# Mutating a nanobody against a winged helix-turn-helix protein

Our target was a winged helix-turn-helix domain-containing protein: MNGYYVLPILHEDRLIGRIDPKMDRKTGVLHINNIYHEKDASMTHRTGKQIASAIEDLGMFLGAKKIETPRTVPEGWRKALKEL

Our starting nanobody, numbered sequentially along the chain, was: QVQLQESGGGLVQSGGSLRLSCAASRNISSFNAIGWYRQAPGNQRELVASILRGGFLVYVDSVKGRFTISRDIAENTVYLQMNSLNPEDTAVYYCKGTLLEDGPLNEYWGKGTQVTVSS

Backbone model:
């Protein structure tokens, strides 16, 4: 089982970004291949934490043992994503 | 405890639509994730769609554009609207929720509802 499609929607129905998750069922690693931001997305640490929390929730839902984030991420979210 | 009850499955012709419901015995906002898996004969159970805490939606590639996951918090119910169904969607569909409460992650599964798509 490989790719998923994520449309991050905040509670106010606004798309702020996308993540490209891929679950490796053999190793239990959830790979986040890419993290994209929408043009009008808030590039704050708070928004970065929301994205990080969603990735954690997805990992838990899928039974992942480990989450790996990409080397390149939207700059405004970098600090929050590093805390994963 | 926590109970998840699916409904809405059935037999439908290719190209048709069905809406699945998953009624939860607890406030669905408290789950860190709730959604749908499916299992076709001879296959492993696979993710279909889920709603993550904060309202983020996840879909498997094979259903994007055809399936829509949604929720009604007042009714404690998660829905899966399935359009443009084809025989490859034939499976038992399971509601799954995960809850993190002052301890280890808890997983909850419904008993499943059969969806059969005829050609």

Every structure and every effect on binding here was a computational call from a predicted interface, not a measurement.

## L57G + T98W

Let's begin in the binder's CDR2, where L57 made a backbone hydrogen bond with target L7, and CDR3, where T98 rested against target F61. In this binder, L57G + T98W was predicted to reduce binding greatly. No reliable pose emerged. Glycine may have loosened the strand pairing, or tryptophan may have crowded F61.

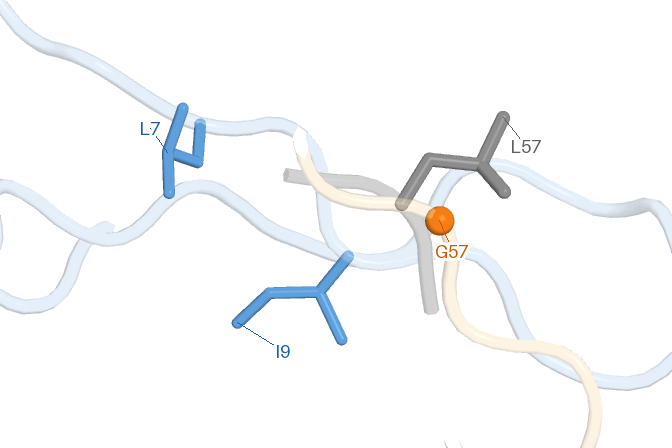
L57G near target L7 and I9, with the old side chain gray, the new one orange and target residues blue. These views use one predicted model apiece and draw its polar contacts as dashes; the discussion ignores those that don't recur across predictions.

## L52R + L105R

Binder L52, in CDR2, lay against the target helix at A54, D57 and L58, while L105, in CDR3, touched target M60. This candidate, modelled with the target, was seemingly a far weaker binder. Its placement was uncertain, perhaps because both mutations brought charge onto largely greasy surfaces.

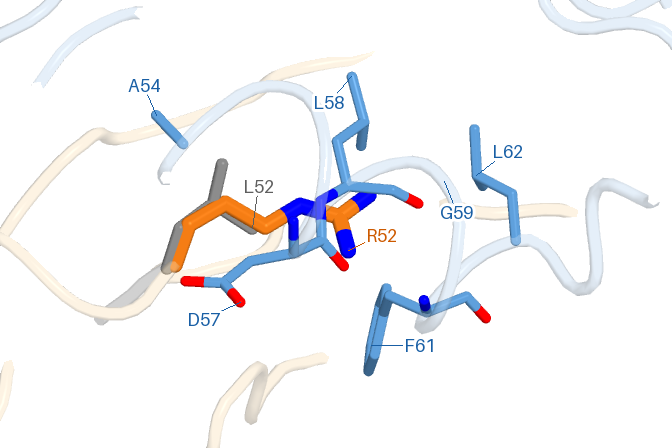
L52R, overlaid on the earlier pose, with target A54, D57, L58 and F61.

## L52Y + G54Y

Next, binder L52 was paired with its CDR2 neighbour G54, which only grazed target I9 and H11. Should these mutations be adopted, we would expect the target to be held much more weakly. The model found no convincing complex. Two added rings may have been more than the loop could accommodate.

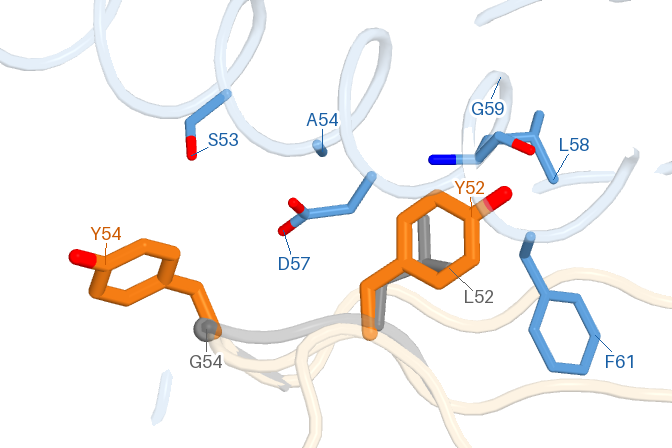
L52Y + G54Y, overlaid on the earlier pose, with target A54, D57 and L58.

## F56R + L57T

In CDR2, binder F56 touched target Q50, I51 and A54, and L57 paired with the target strand. Here, F56R + L57T lowered predicted binding sharply. The pose was unresolved. Threonine generally suits strands, so I would suspect the loss of the phenyl ring, though the two effects could not be separated.

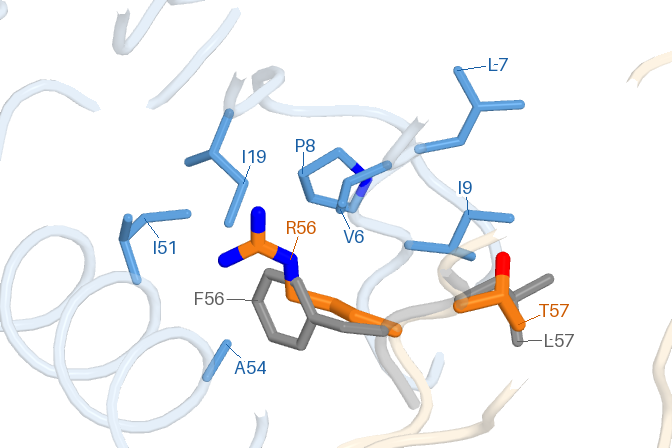
F56R + L57T, overlaid on the earlier pose, with target L7, I9, I51 and A54.

## A33I + S50I

Two small binder residues, A33 in CDR1 and S50 in CDR2, both sat against target F61. The modelled variant appeared to be a much weaker binder, and it could not be docked with confidence. Their smallness probably left room for the ring, room that isoleucines would fill.

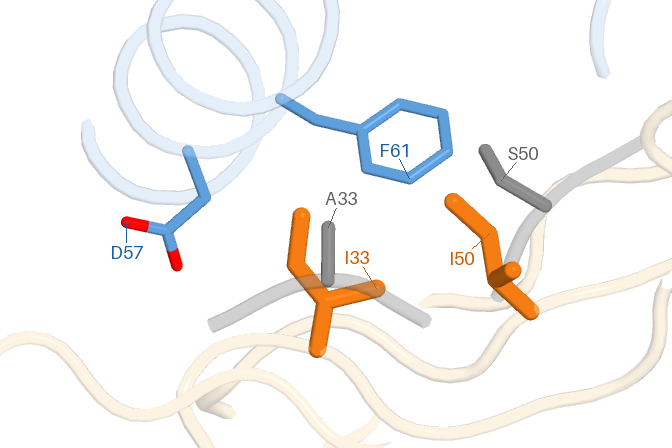
A33I + S50I with target D57 and F61.

## S29L + F56D

Binder S29, in CDR1, had no consistent contact, whereas F56 leaned on the target helix. With S29L + F56D, the predicted hold on the target was weaker. L29 stayed uninvolved. D56 touched target I9, H11 and A54 and hydrogen-bonded to H11, but that apparently did not repay the lost contact with Q50 and I51.

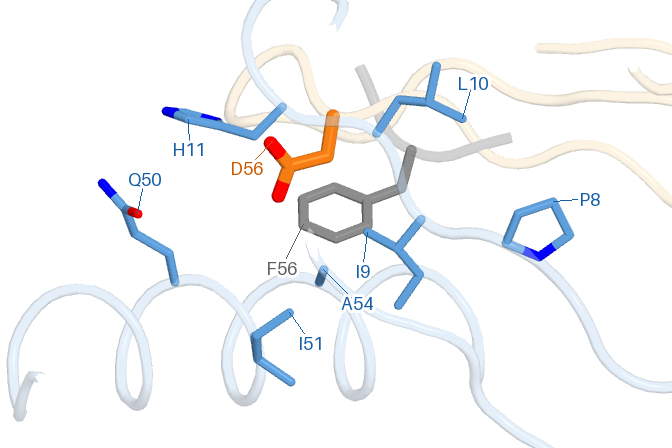
F56D with target I9, H11, Q50, I51 and A54.

## L52K + L105N

We returned to the binder leucines over target A54, D57 and L58, and over M60. In this binder, L52K + L105N was predicted to weaken binding severely. No dependable arrangement appeared. Lysine might in principle have paired with D57, but losing two hydrophobic side chains plausibly mattered more.

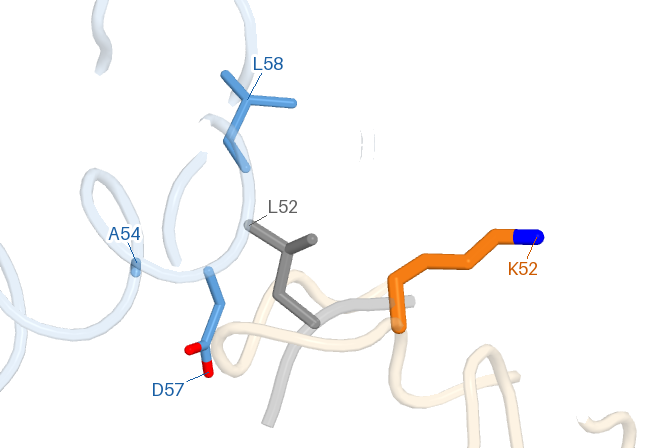
L52K with target A54, D57 and L58.

## F31L + L52I

Binder F31, in CDR1, made no lasting contact, and L52 occupied its patch on the helix. Modelled in complex, this candidate was seemingly a stronger binder, and it became the working design.

L31 remained off the interface, and I52 kept target A54, D57 and L58. Binder R53 lost its packing against target D57, and binder F56 left target Q50. Isoleucine preserved the hydrophobic character, but the contacts did not explain the gain, and either mutation could have supplied it.

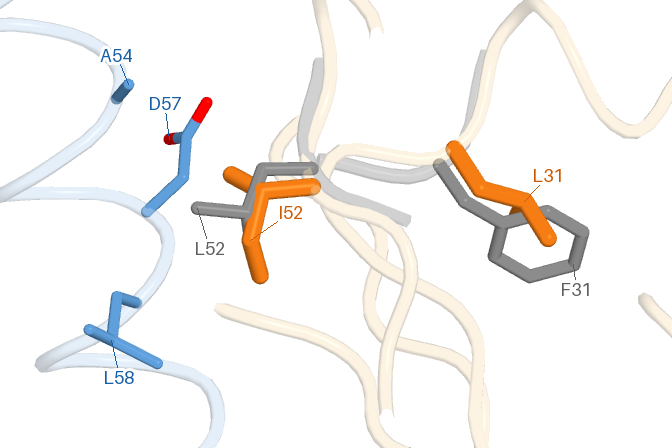
L52I + F31L with target A54, D57 and L58.

## G35W + L100M

Binder G35, in CDR1, just brushed target F61, and L100, in CDR3, contacted target M60. Were both mutations added to the working design, the predicted grip would be far weaker. The binder had no trustworthy placement. Methionine was a mild exchange, so tryptophan crowding F61 seemed the likelier cause.

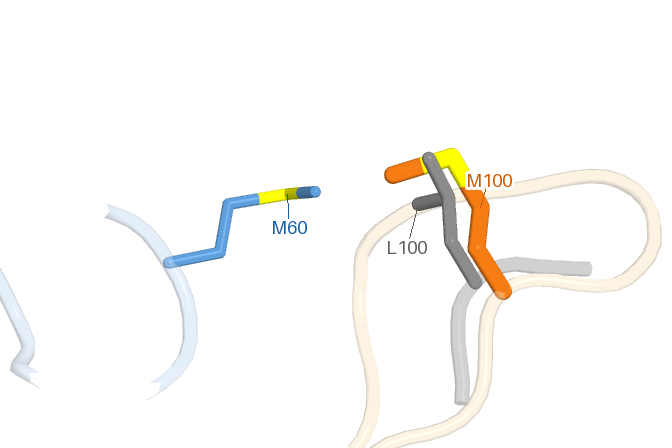
L100M, overlaid on the earlier pose, with target M60.

## G35I + S50Y

This candidate altered binder G35 and S50, both beside target F61. The mutations cut predicted binding heavily. Again the complex was ill defined, consistent with the idea that this ring needed a hollow lined by small residues.

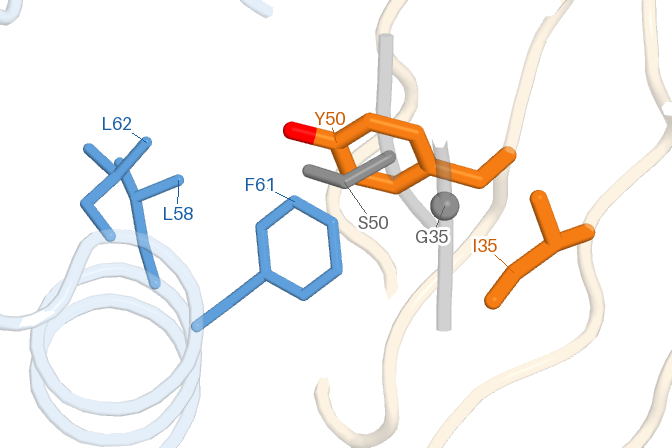
S50Y + G35I with target L58, F61 and L62.

## N32Y + F56L

Binder N32, in CDR1, touched and hydrogen-bonded to target D57, while F56 now met target I9 and A54. The variant, as modelled, looked like a far weaker binder.

The pose shifted. Y32 bonded to the backbone of target D57 and F61 and touched M60 and F61, while L56 met target A54 and L58. Binder I52 and R53 also gained contacts, but framework Y37 lost target F61, and framework L47 lost target L62. The new contacts seemingly came at the framework's expense.

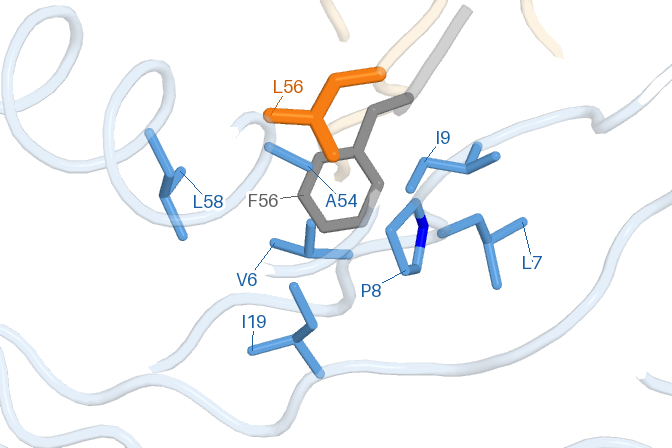
F56L with target I9, A54 and L58.

## I52N + L57Y

Binder I52 covered target A54, D57 and L58, and L57 both touched target L7 and bonded to its backbone. Should this pair be adopted, the target would be held more weakly, by prediction.

N52 bonded to the backbone of A54 and kept D57, but lost L58. Y57 merely skimmed target L7 and I9, without the backbone bond. Binder R53 lost its salt bridge to D57, and binder N32 its packing there. Both helix and strand appeared less well secured.

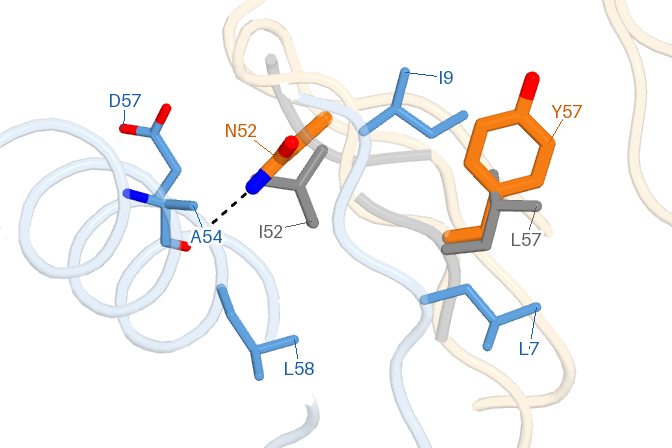
I52N + L57Y with target L7, I9, A54, D57 and L58.

## G55W + V58A

In CDR2, binder G55 had no regular partner, while V58 touched target Y4, V6 and L58. In this binder, G55W + V58A boosted predicted binding, and both mutations joined the working design.

Look at what W55 reached: target P8, I9 and L10 on one side, and Q50, I51 and A54 on the helix. It also formed a backbone hydrogen bond with I9. A58 retained only faint contacts, binder I52 gained target F61, and binder N32 let go of target D57. The broad ring bridging strand and helix probably drove the gain, although it was never tested alone.

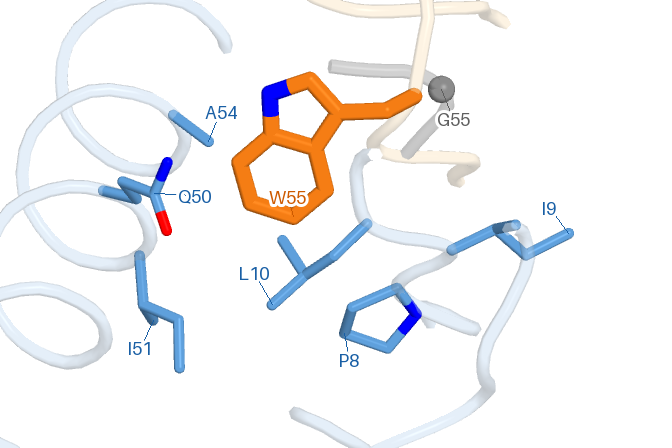
G55W with target P8, I9, L10, Q50, I51 and A54.

## R53I + L57N

Binder R53, in CDR2, lay against target D57 in a salt bridge, and L57 maintained its backbone bond to target L7. The modelled candidate came out as a much weaker binder. It sat in a different pose, with I53 on target F61 and N57 scarcely reaching target D13. Losing both the charge pair and the strand pairing may have freed it to move.

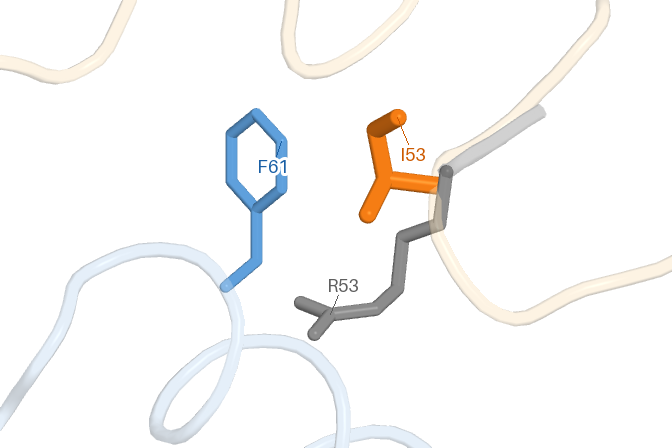
R53I with target F61, the old binder overlaid on the new pose.

## F56G + L105D

By now binder F56 nestled among target V6, P8, I19 and A54, and L105 still touched M60. With these mutations, we would expect a far looser hold on the target. No credible pose was found. Glycine presumably left a hydrophobic hollow empty, while aspartate put charge against methionine.

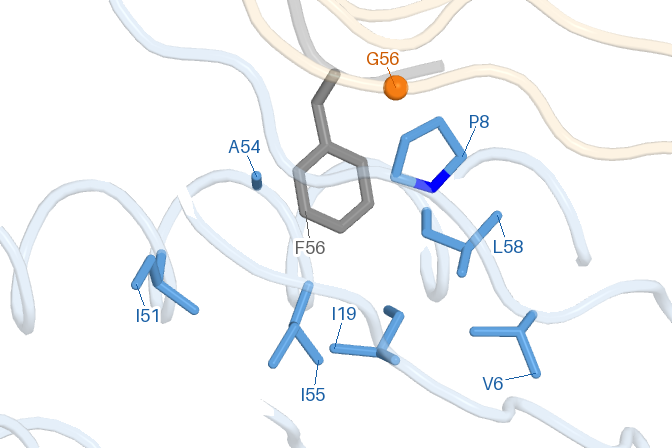
F56G with target V6, P8, I19 and A54.

## Y59L + K96I

Binder Y59, in CDR2, lay against target Y5 and paired with its backbone. K96, in CDR3, touched target F61 and bonded to its backbone. Together, the mutations reduced computed binding substantially.

L59 kept the backbone bond but lost the packing, while I96 kept the packing but lost the bond. Framework Q44 and R45 also released target R25, and binder I52 lost target F61. Each replacement seemed to do only half the old job.

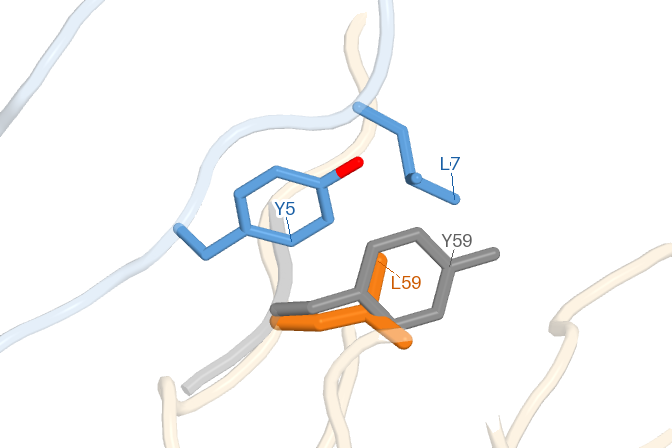
Y59L with target Y5 and L7.

## S50F + F56I

Binder S50 bordered target F61, and F56 filled the hollow by target V6, P8 and I19. In the model, this variant was seemingly a far weaker binder, with no settled position. As before, enlarging residue 50 may have obstructed F61, and isoleucine may have been a poor stand-in for the flat ring at 56.

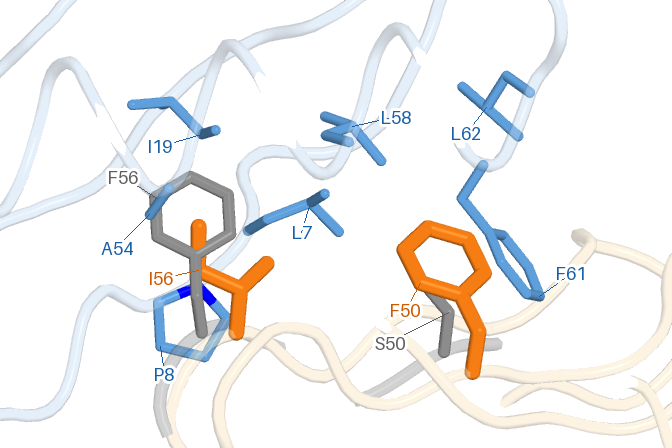
F56I + S50F with target P8, I19, A54 and F61.

## A33Y + K96R

Binder A33 and K96 both contacted target F61, the lysine also bonding to its backbone. Should A33Y + K96R be adopted, the expected hold would be much weaker. The docking was unreliable. Arginine preserved the charge, but both side chains grew, which may have squeezed F61 out.

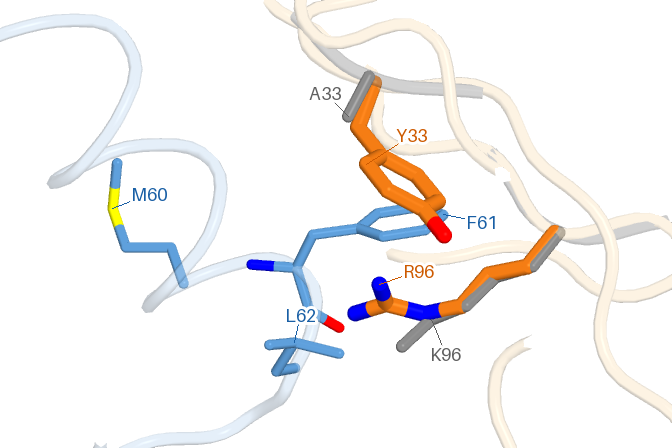
K96R + A33Y, overlaid on the earlier pose, with target M60, F61 and L62.

## F56Y + L100H

Binder F56 touched target V6, P8, I19 and A54, and L100 touched target M60. In this binder, F56Y + L100H was predicted to reduce binding.

Y56 kept only I19 and A54. H100 retained M60 and hydrogen-bonded to target D57, as binder N32 did once more. But binder W55 lost target P8, I51 and its backbone bond to I9. Perhaps the added hydroxyl unsettled the neighbouring tryptophan.

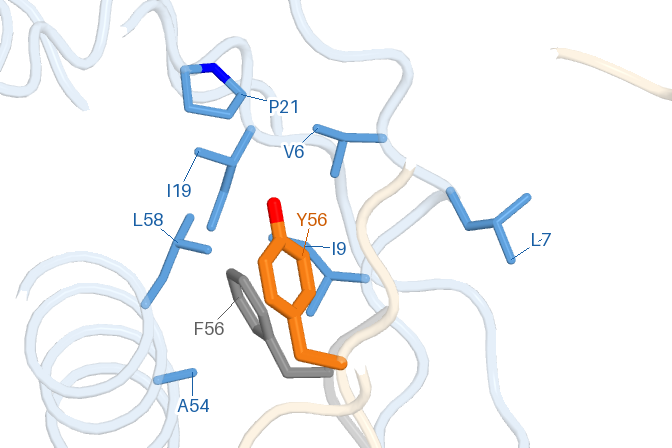
F56Y with target V6, I9, I19 and A54.

## What the predictions favored

The best design carried F31L + L52I + G55W + V58A, and was predicted to bind far better than the start, with a confident interface: QVQLQESGGGLVQSGGSLRLSCAASRNISSLNAIGWYRQAPGNQRELVASIIRGWFLAYVDSVKGRFTISRDIAENTVYLQMNSLNPEDTAVYYCKGTLLEDGPLNEYWGKGTQVTVSS

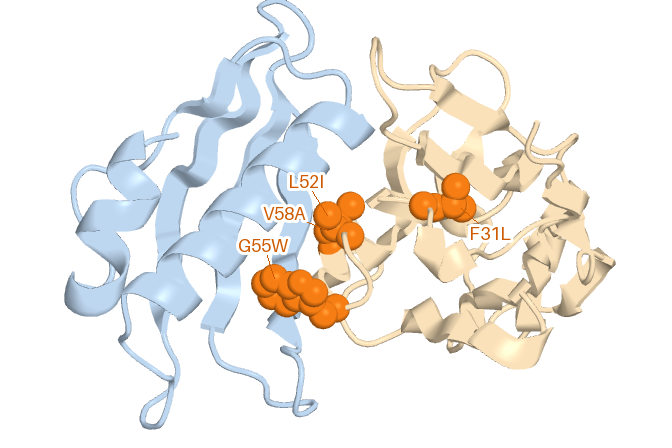
The final complex, with the target pale blue, the binder pale orange and the changed side chains as orange spheres.

So what did this target want? Mutations always came in pairs, so these are inferences. First, the predictions favored room for target F61: small residues at binder 33, 35 and 50, with Y37, L47 and T98 around the ring and K96 bonding to its backbone. Every candidate that enlarged those small residues fared far worse.

Second, they favored a hydrophobic CDR2, with isoleucine at 52 against the helix, tryptophan at 55 bridging helix and strand, and phenylalanine at 56. No candidate replacing F56 improved, and alanine was acceptable at 58. Binder L57 and Y59 paired with the backbone of target L7 and Y5, and binder R53 supplied the salt bridge to target D57.

Finally, they favored keeping binder L100 and L105 against target M60. The things to avoid were bulk around F61, charged or polar replacements on the greasy patches, and new hydrogen bonds bought at the cost of established packing.